An exposed β-strand beside a hydrophobic helical surface poses a double chemical problem: a binder has to pair with backbone groups that would otherwise hydrogen-bond to water, and also fit the side chains around them. The site studied here was of this kind, on a SiaC family regulatory phosphoprotein domain-containing protein from Fulvivirga. All structures and binding effects were model predictions, and experiments might show something different.

Target sequence: MEDTTPFHQAIISWLRNYFQEPQKSTVLELEIDYLNTSSTKMLIDILFELNKFYIFGNEVTVVWRYYQQDEDMEDLGHELEEMVDVPFQFGVLV

Starting minibinder, 81 residues: MAEENIVRIIIREGVYLLFLEDAEGRPRRLFVVGGDPERRARLAAEVIRELAERLEAEGYRVEPDPELPDGGFTAVERPPQ

Modelled complex:
């Protein structure tokens, strides 16, 4: 398998450190060409961590961007939106 | 406006490229994680080249950051001339 565990831990650790200081507003913008199963699981972990910061009182918004022809990526974004409380905005990549 | 931060994650070919952008949308740090080492090096080089042109036009230098994993980079403001 690809070495996926250290990689999402690096992103999660960065997010934890970033939110240790007061932030007025944060937009997490995701630009995705495709996801395999392991990357999808890691993205879910990142979103759950972000959601904890949102519930804790941080102002956070997720912007989910996907190519217009990629219905699976669009559907995934809506599925992930339903799994968390953090607000989502959707936009297409050109 | 001035205090809104944008964290951008770009996923290409199984590689995550994470940018921290200030309120003006200028990247300050770049993480490159995932994939195999050769793919990471190629994608990082492509992104850094494009990023360096844009950042240098805006008064930044892109430098390696040894505190970041696997060849991460940061953008440092140049002193006023």
């Amino acid at each position: 398998m690809e070495d996926t565990t250290p990689f999402h831990q690096a992103i999660i650790s960065w997010l934890r450190n970033y939110f240790q200081e007061p932030q007025k507003s944060t937009v997490l913008e995701l630009e995705i060409d495709y996801l395999n199963t392991s990357s999808t699981k890691m993205l879910i972990d990142i979103l759950f961590e972000l959601n904890k910061f949102y519930i804790f009182g941080n102002e956070v918004t997720v912007v989910w961007r996907y190519y217009q022809q990629d219905e699976d990526m669009e559907d995934l974004g809506h599925e992930l939106e339903e799994m968390v409380d953090v607000p989502f905005q959707f936009g297409v990549l050109v | 406006m001035a205090e809104e931060n944008i964290v951008r994650i770009i996923i290409r070919e199984g590689v995550y490229l994470l940018f921290l952008e200030d309120a003006e949308g200028r990247p300050r740090r770049l993480f490159v994680v995932g994939g195999d080492p050769e793919r990471r090096a190629r994608l990082a080089a492509e992104v850094i080249r494009e990023l360096a042109e844009r950042l240098e036009a805006e008064g930044y230098r892109v430098e390696p950051d040894p505190e970041l994993p696997d060849g991460g980079f940061t953008a440092v403001e140049r002193p006023p001339q």

At the start, the binder's first strand paired with the target backbone from Ser25 to Asp33, while its second and third strands lay against the target helix bearing Phe7, Ile11 and Trp14. Each trial was compared with the parent sequence, meaning the best design up to that point, and its edits were carried forward only if it ranked better.

Trial 1, N5I, ranked worse. Binder Asn5, in the first strand, had hydrogen-bonded to target Tyr18 and Gln23 while its backbone paired with Ser25 and Val27. The variant could not be placed reliably on the target. Isoleucine has no side-chain donor or acceptor, so the loss of a polar anchor was a plausible cause.

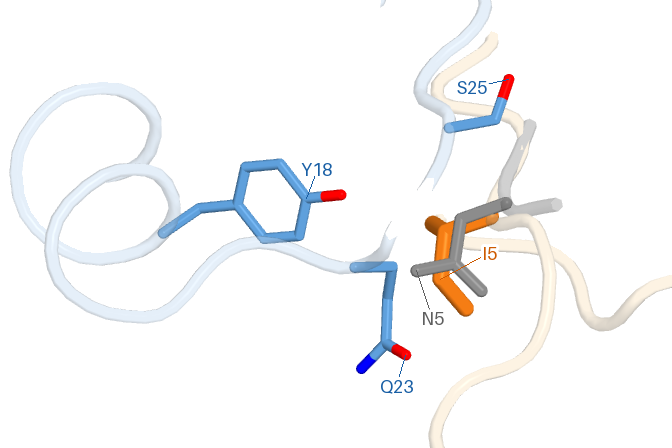
N5I near target Tyr18, Gln23 and Ser25, with the old side chain gray, the new one orange and target residues blue. Throughout, dashed lines are the polar contacts of just the one model drawn; the text goes by what most predictions agree on, which may be fewer bonds.

In trial 2, I11V was predicted to be harmless, though it offered no gain and was not kept. Binder Ile11, further along the first strand, had touched target Ile32 and Leu35. The smaller valine gave up Leu35 but retained Ile32 and the backbone bonds to target Glu31 and Asp33, suggesting that the extra reach mattered little.

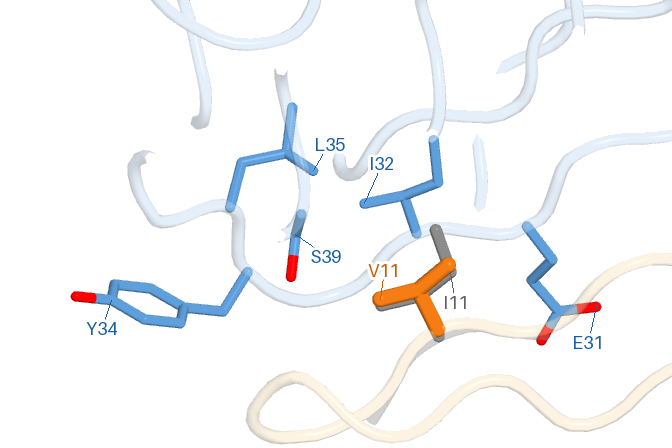
I11V beside target Glu31, Ile32 and Leu35.

Trial 3 combined I11V+R12Y+Y16P, and predicted binding was weaker. No dependable pose emerged. In the parent sequence, binder Arg12 had rested on target Asp33, and binder Tyr16, in the second strand, had met target Ile11 and Ser39. Since I11V alone was tolerated, suspicion fell on the other edits. Proline lacks a backbone NH and fits strands poorly, but its effect was not isolated.

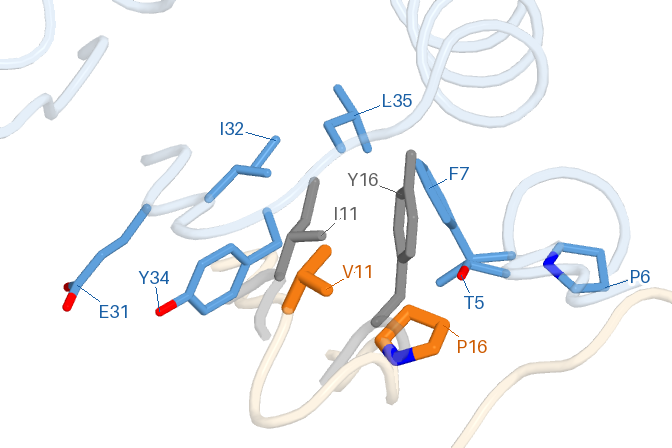
I11V and Y16P, with target Phe7, Ile32 and Leu35 among the residues drawn.

The V7L+I9N variant of trial 4 was less likely to bind, by the model, and its position on the target was uncertain. In the middle of the paired strand, binder Val7 had contacted target Trp14 and Leu28, and binder Ile9 had contacted target Leu28 and Leu30. Both edits removed β-branching, which favors strands, and one put an amide among hydrophobic groups. Either could have been responsible.

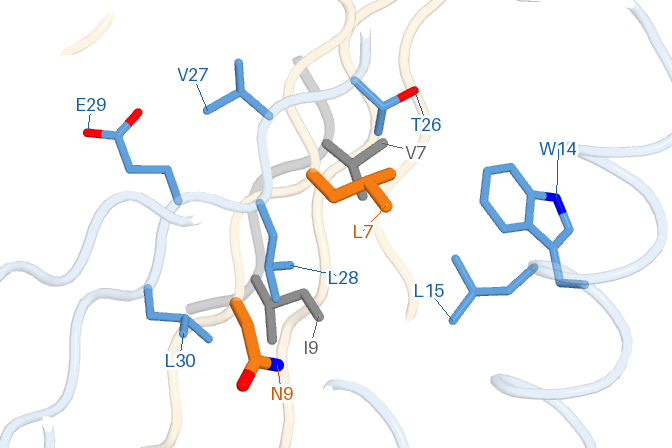
V7L and I9N near target Trp14, Leu28 and Leu30.

Trial 5, I6R, was expected to enhance affinity and gave a new parent sequence. Binder Ile6, in the first strand, had only grazed target Val27 and Glu29, whereas arginine formed a salt bridge with Glu29. A long, positive side chain probably suited this acidic stretch of the target strand. Packing also shifted elsewhere, with binder Phe31 reaching target Ile11.

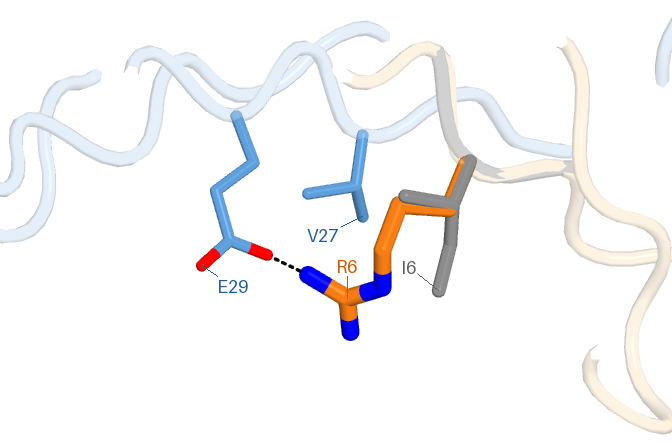
I6R beside target Val27 and Glu29.

In trial 6, I11S+L20H ranked better, and both edits were carried forward. Binder Ser11 lost target Leu35 and the backbone pairing with Asp33, but made other hydrogen bonds to Asp33 and still touched Ile32. In the second strand, binder His20 lay against target Trp14 and Tyr18, as leucine had. A hydroxyl suits an aspartate and an imidazole can pack against aromatic rings, so either edit might have supplied the gain.

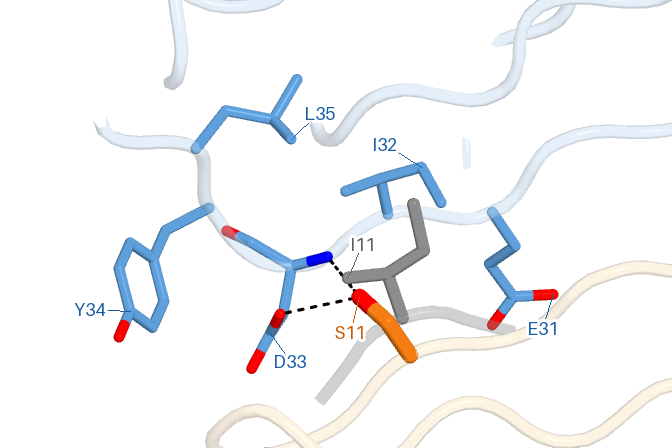
I11S near target Ile32, Asp33 and Leu35.

With S11I+P27V+G35D in trial 7, predicted binding was far stronger, and this variant became the parent sequence. Binder Ile11 recovered its backbone pairing with target Asp33. Binder Asp35, in a loop, touched target Met1 where glycine had made no lasting contact, while position 27, in the third strand, had no consistent partner before or after.

Elsewhere, binder Ile9 reached target Phe7, binder Tyr16 reached target Thr4, and binder Arg8 regained a salt bridge with target Glu31 that had lapsed in trial 6. A better fit against the target's N-terminal helix seemed a likely explanation, although the credit could not be divided among the edits.

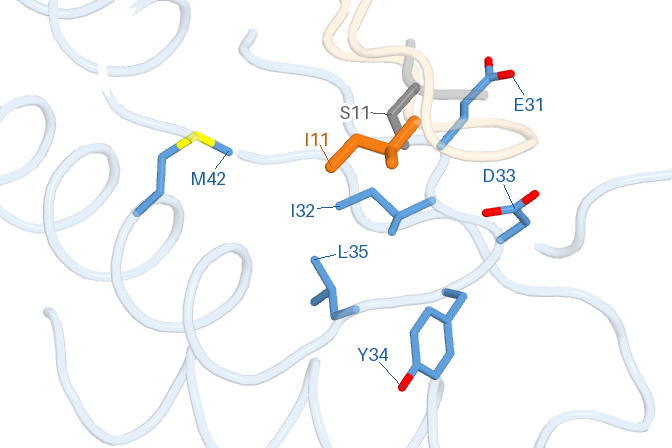
S11I beside target Glu31, Ile32 and Asp33.

Trial 8, R12Y+Y16Q, ranked far worse and yielded no trustworthy complex. Binder Arg12 had only brushed target Glu31 and Asp33, but binder Tyr16 had nestled among target Thr4, Phe7, Ser39 and Met42, with a hydrogen bond to Ser39. Glutamine can hydrogen-bond but lacks the broad face of a ring. That made Y16Q the likelier cause, without clearing R12Y.

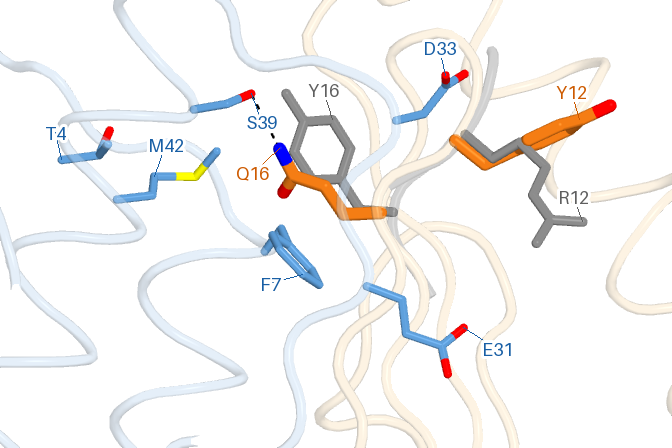
Y16Q and R12Y with target Thr4, Phe7, Glu31, Asp33, Ser39 and Met42.

F31I, in trial 9, was predicted to be very harmful. From the third strand, binder Phe31 had covered target Phe7 and Ala10. Isoleucine met target Ala10, Ile11 and Trp14 instead, and binder Ile9 and Leu18 also lost hold of target Phe7. The ring apparently helped organize a cluster around Phe7 that a smaller, branched hydrophobe could not sustain.

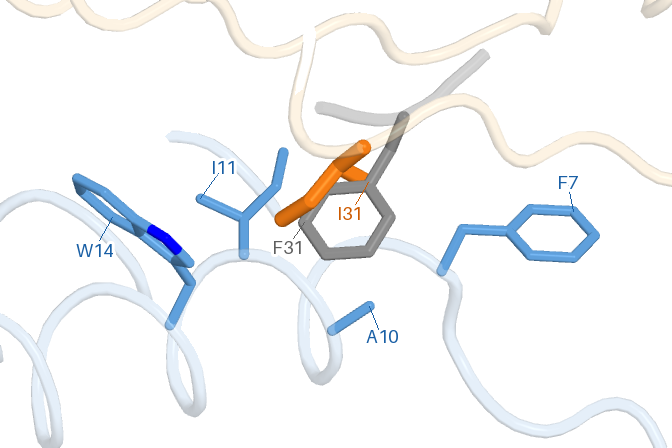
F31I near target Phe7, Ala10, Ile11 and Trp14.

Trial 10, R6I+V7I+A23D, left predicted binding about the same, so the parent sequence stood. Binder position 6 lost its salt bridge with target Glu29, while binder Ile7 kept valine's contacts and added target Thr26. Position 23, in a binder loop, made no stable contact in either form. Given trial 5, the added packing may have offset the lost charge pair, or the bridge may have mattered less in this background.

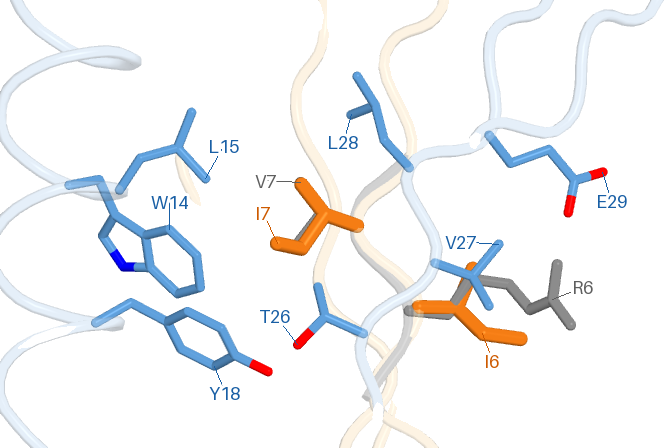
V7I and R6I with target Trp14, Thr26, Leu28 and Glu29.

In trial 11, D35V was expected to reduce affinity sharply. Binder Val35 lost aspartate's contact with target Met1 and only skimmed Phe7. The packing of binder Ile9 on target Phe7 and the bridge from binder Arg8 to target Glu31 also disappeared. Aspartate may have supported a loop shape that β-branched valine disfavored, since the Met1 contact alone hardly explained so large an effect.

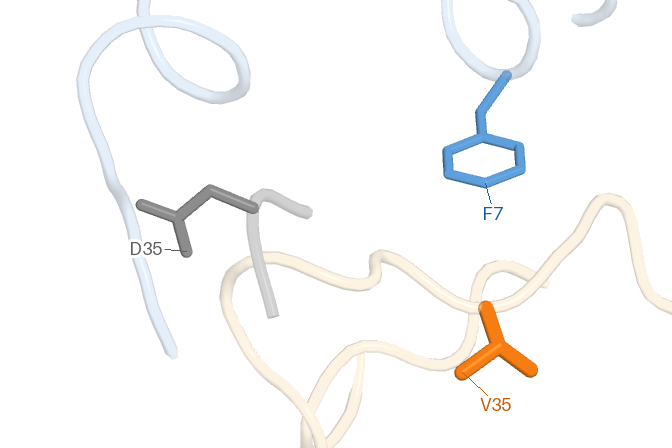
D35V near target Phe7, with the old binder laid onto the new pose.

Trial 12 tested N5A, which made the design far less likely to bind, by the model. Binder Ala5 preserved the backbone bonds to target Ser25 and Val27 but lost both the hydrogen bond and the packing with Tyr18. Together with N5I, this suggested that the amide itself was valuable: neither a small nor a bulky nonpolar side chain replaced it.

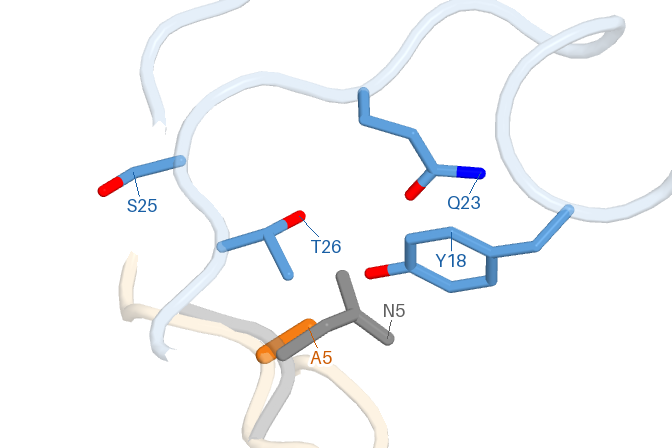
N5A beside target Tyr18, Gln23 and Ser25.

The I9L+E13R+L18F variant of trial 13 ranked far worse. Binder Leu9 kept its backbone bonds and target Leu30, but lost target Phe7, Ile11 and Leu28. In the second strand, binder Phe18 exchanged target Phe7 for Trp14, while the loop residue Arg13 retained the backbone hydrogen bond to target Asp33. Poorer hydrophobic fit was a reasonable inference, though the charge reversal could also have contributed.

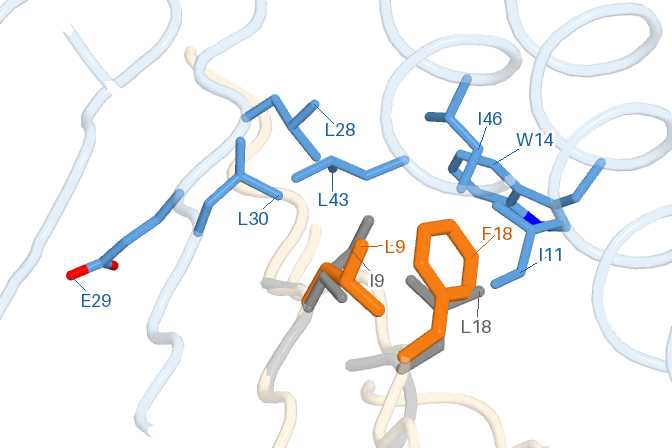
I9L and L18F near target Ile11, Trp14, Leu28 and Leu30.

For E4H+I9H in trial 14, predicted binding was much weaker, and the model settled on no reliable arrangement. Binder Glu4, in the loop before the first strand, had touched target Ser25, while binder Ile9 had sat among target Phe7, Ile11, Leu28 and Leu30. A flat, polar imidazole probably suited that hydrophobic pocket badly, but the two edits were not tested apart.

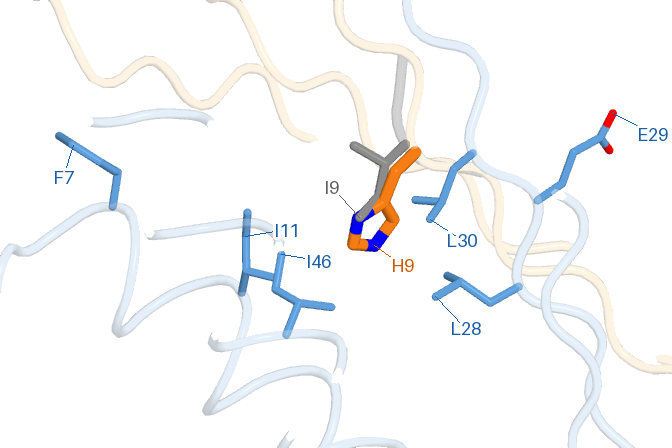
I9H with target Phe7, Ile11, Leu28 and Leu30.

Trial 15, E4L+R6M+D35G, was predicted to be strongly harmful. Binder Leu4 added contact with target Val27, binder Met6 kept Val27 but lost target Glu29, and binder Gly35 let go of target Met1. The extra nonpolar contact evidently did not make up for the other changes. The result agreed with a role for Asp35 without isolating it.

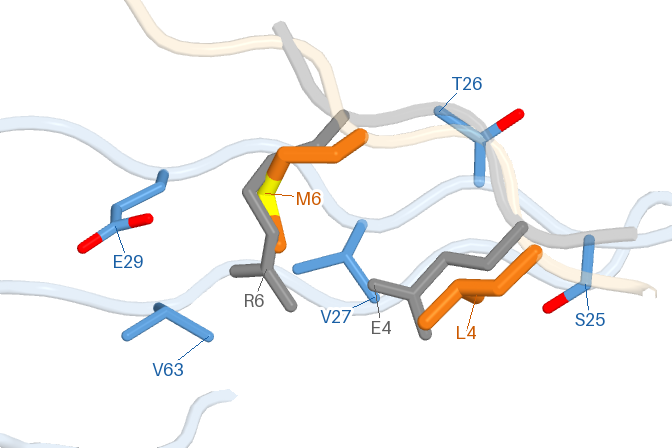
R6M and E4L beside target Ser25, Val27 and Glu29.

In trial 16, E4D ranked far worse. The binder side chain kept its charge, shortened by one methylene, and hydrogen-bonded to target Ser25 instead of packing against it. That local change did not explain the outcome. Farther away, binder Ile9 and Leu18 lost target Phe7 and binder Tyr16 lost target Thr4, so the binder may have shifted as a whole.

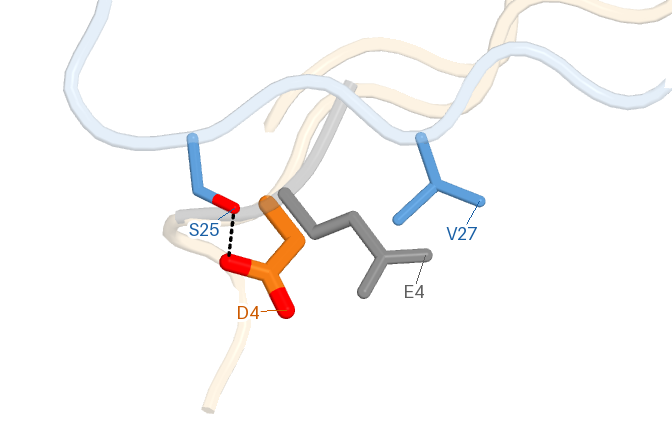
E4D near target Ser25 and Val27.

Trial 17, L30M, was expected to reduce affinity. Binder Leu30, in the third strand, had leaned on target Trp14, whereas methionine found no consistent partner. The more flexible chain may have filled that space less well. Binder Ile9 again lost target Phe7, and binder Glu13 lost its hydrogen bond to target Asp33.

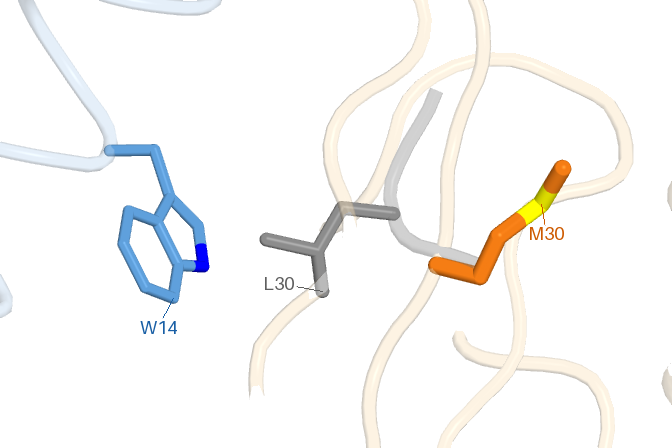
L30M beside target Trp14.

The best design overall was that of trial 7, which differed from the start by I6R+L20H+P27V+G35D, position 11 having returned to isoleucine. It ranked far better than the start, and its interface was predicted with confidence.

Final sequence: MAEENRVRIIIREGVYLLFHEDAEGRVRRLFVVGDDPERRARLAAEVIRELAERLEAEGYRVEPDPELPDGGFTAVERPPQ

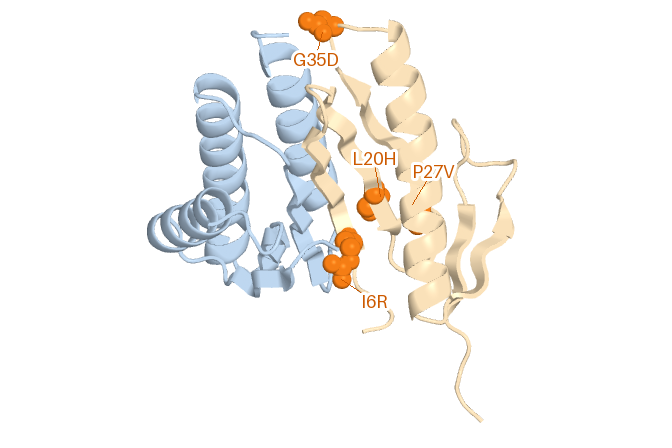
The whole final complex, with the target pale blue, the binder pale orange and the side chains that differ from the start as orange spheres.

Taken together, the predictions favored a binder strand whose positions 5, 7, 9 and 11 paired with the target backbone from Ser25 to Asp33. Along it, they preferred asparagine at 5 for target Tyr18, a β-branched hydrophobe at 7 for target Trp14 and Leu28, and isoleucine at 9 between the target's strand and helix. Position 11 was more forgiving. Binder Arg6 and Arg8 complemented target Glu29 and Glu31, although Arg6 was replaceable in one combination.

Against the helix, the favored design gathered binder Ile9, Tyr16, Leu18 and Phe31 around target Phe7, with aromatic rings at 16 and 31, and set binder His20 and Leu30 against target Trp14. In the binder's loops, the model preferred glutamate at 4 and aspartate at 35. It disfavored nonpolar replacements for Asn5, as well as variants that put polar residues at 9 or removed Tyr16. Even conservative swaps called for caution, since E4D, L30M and F31I each ranked lower and each loosened the modelled packing around target Phe7.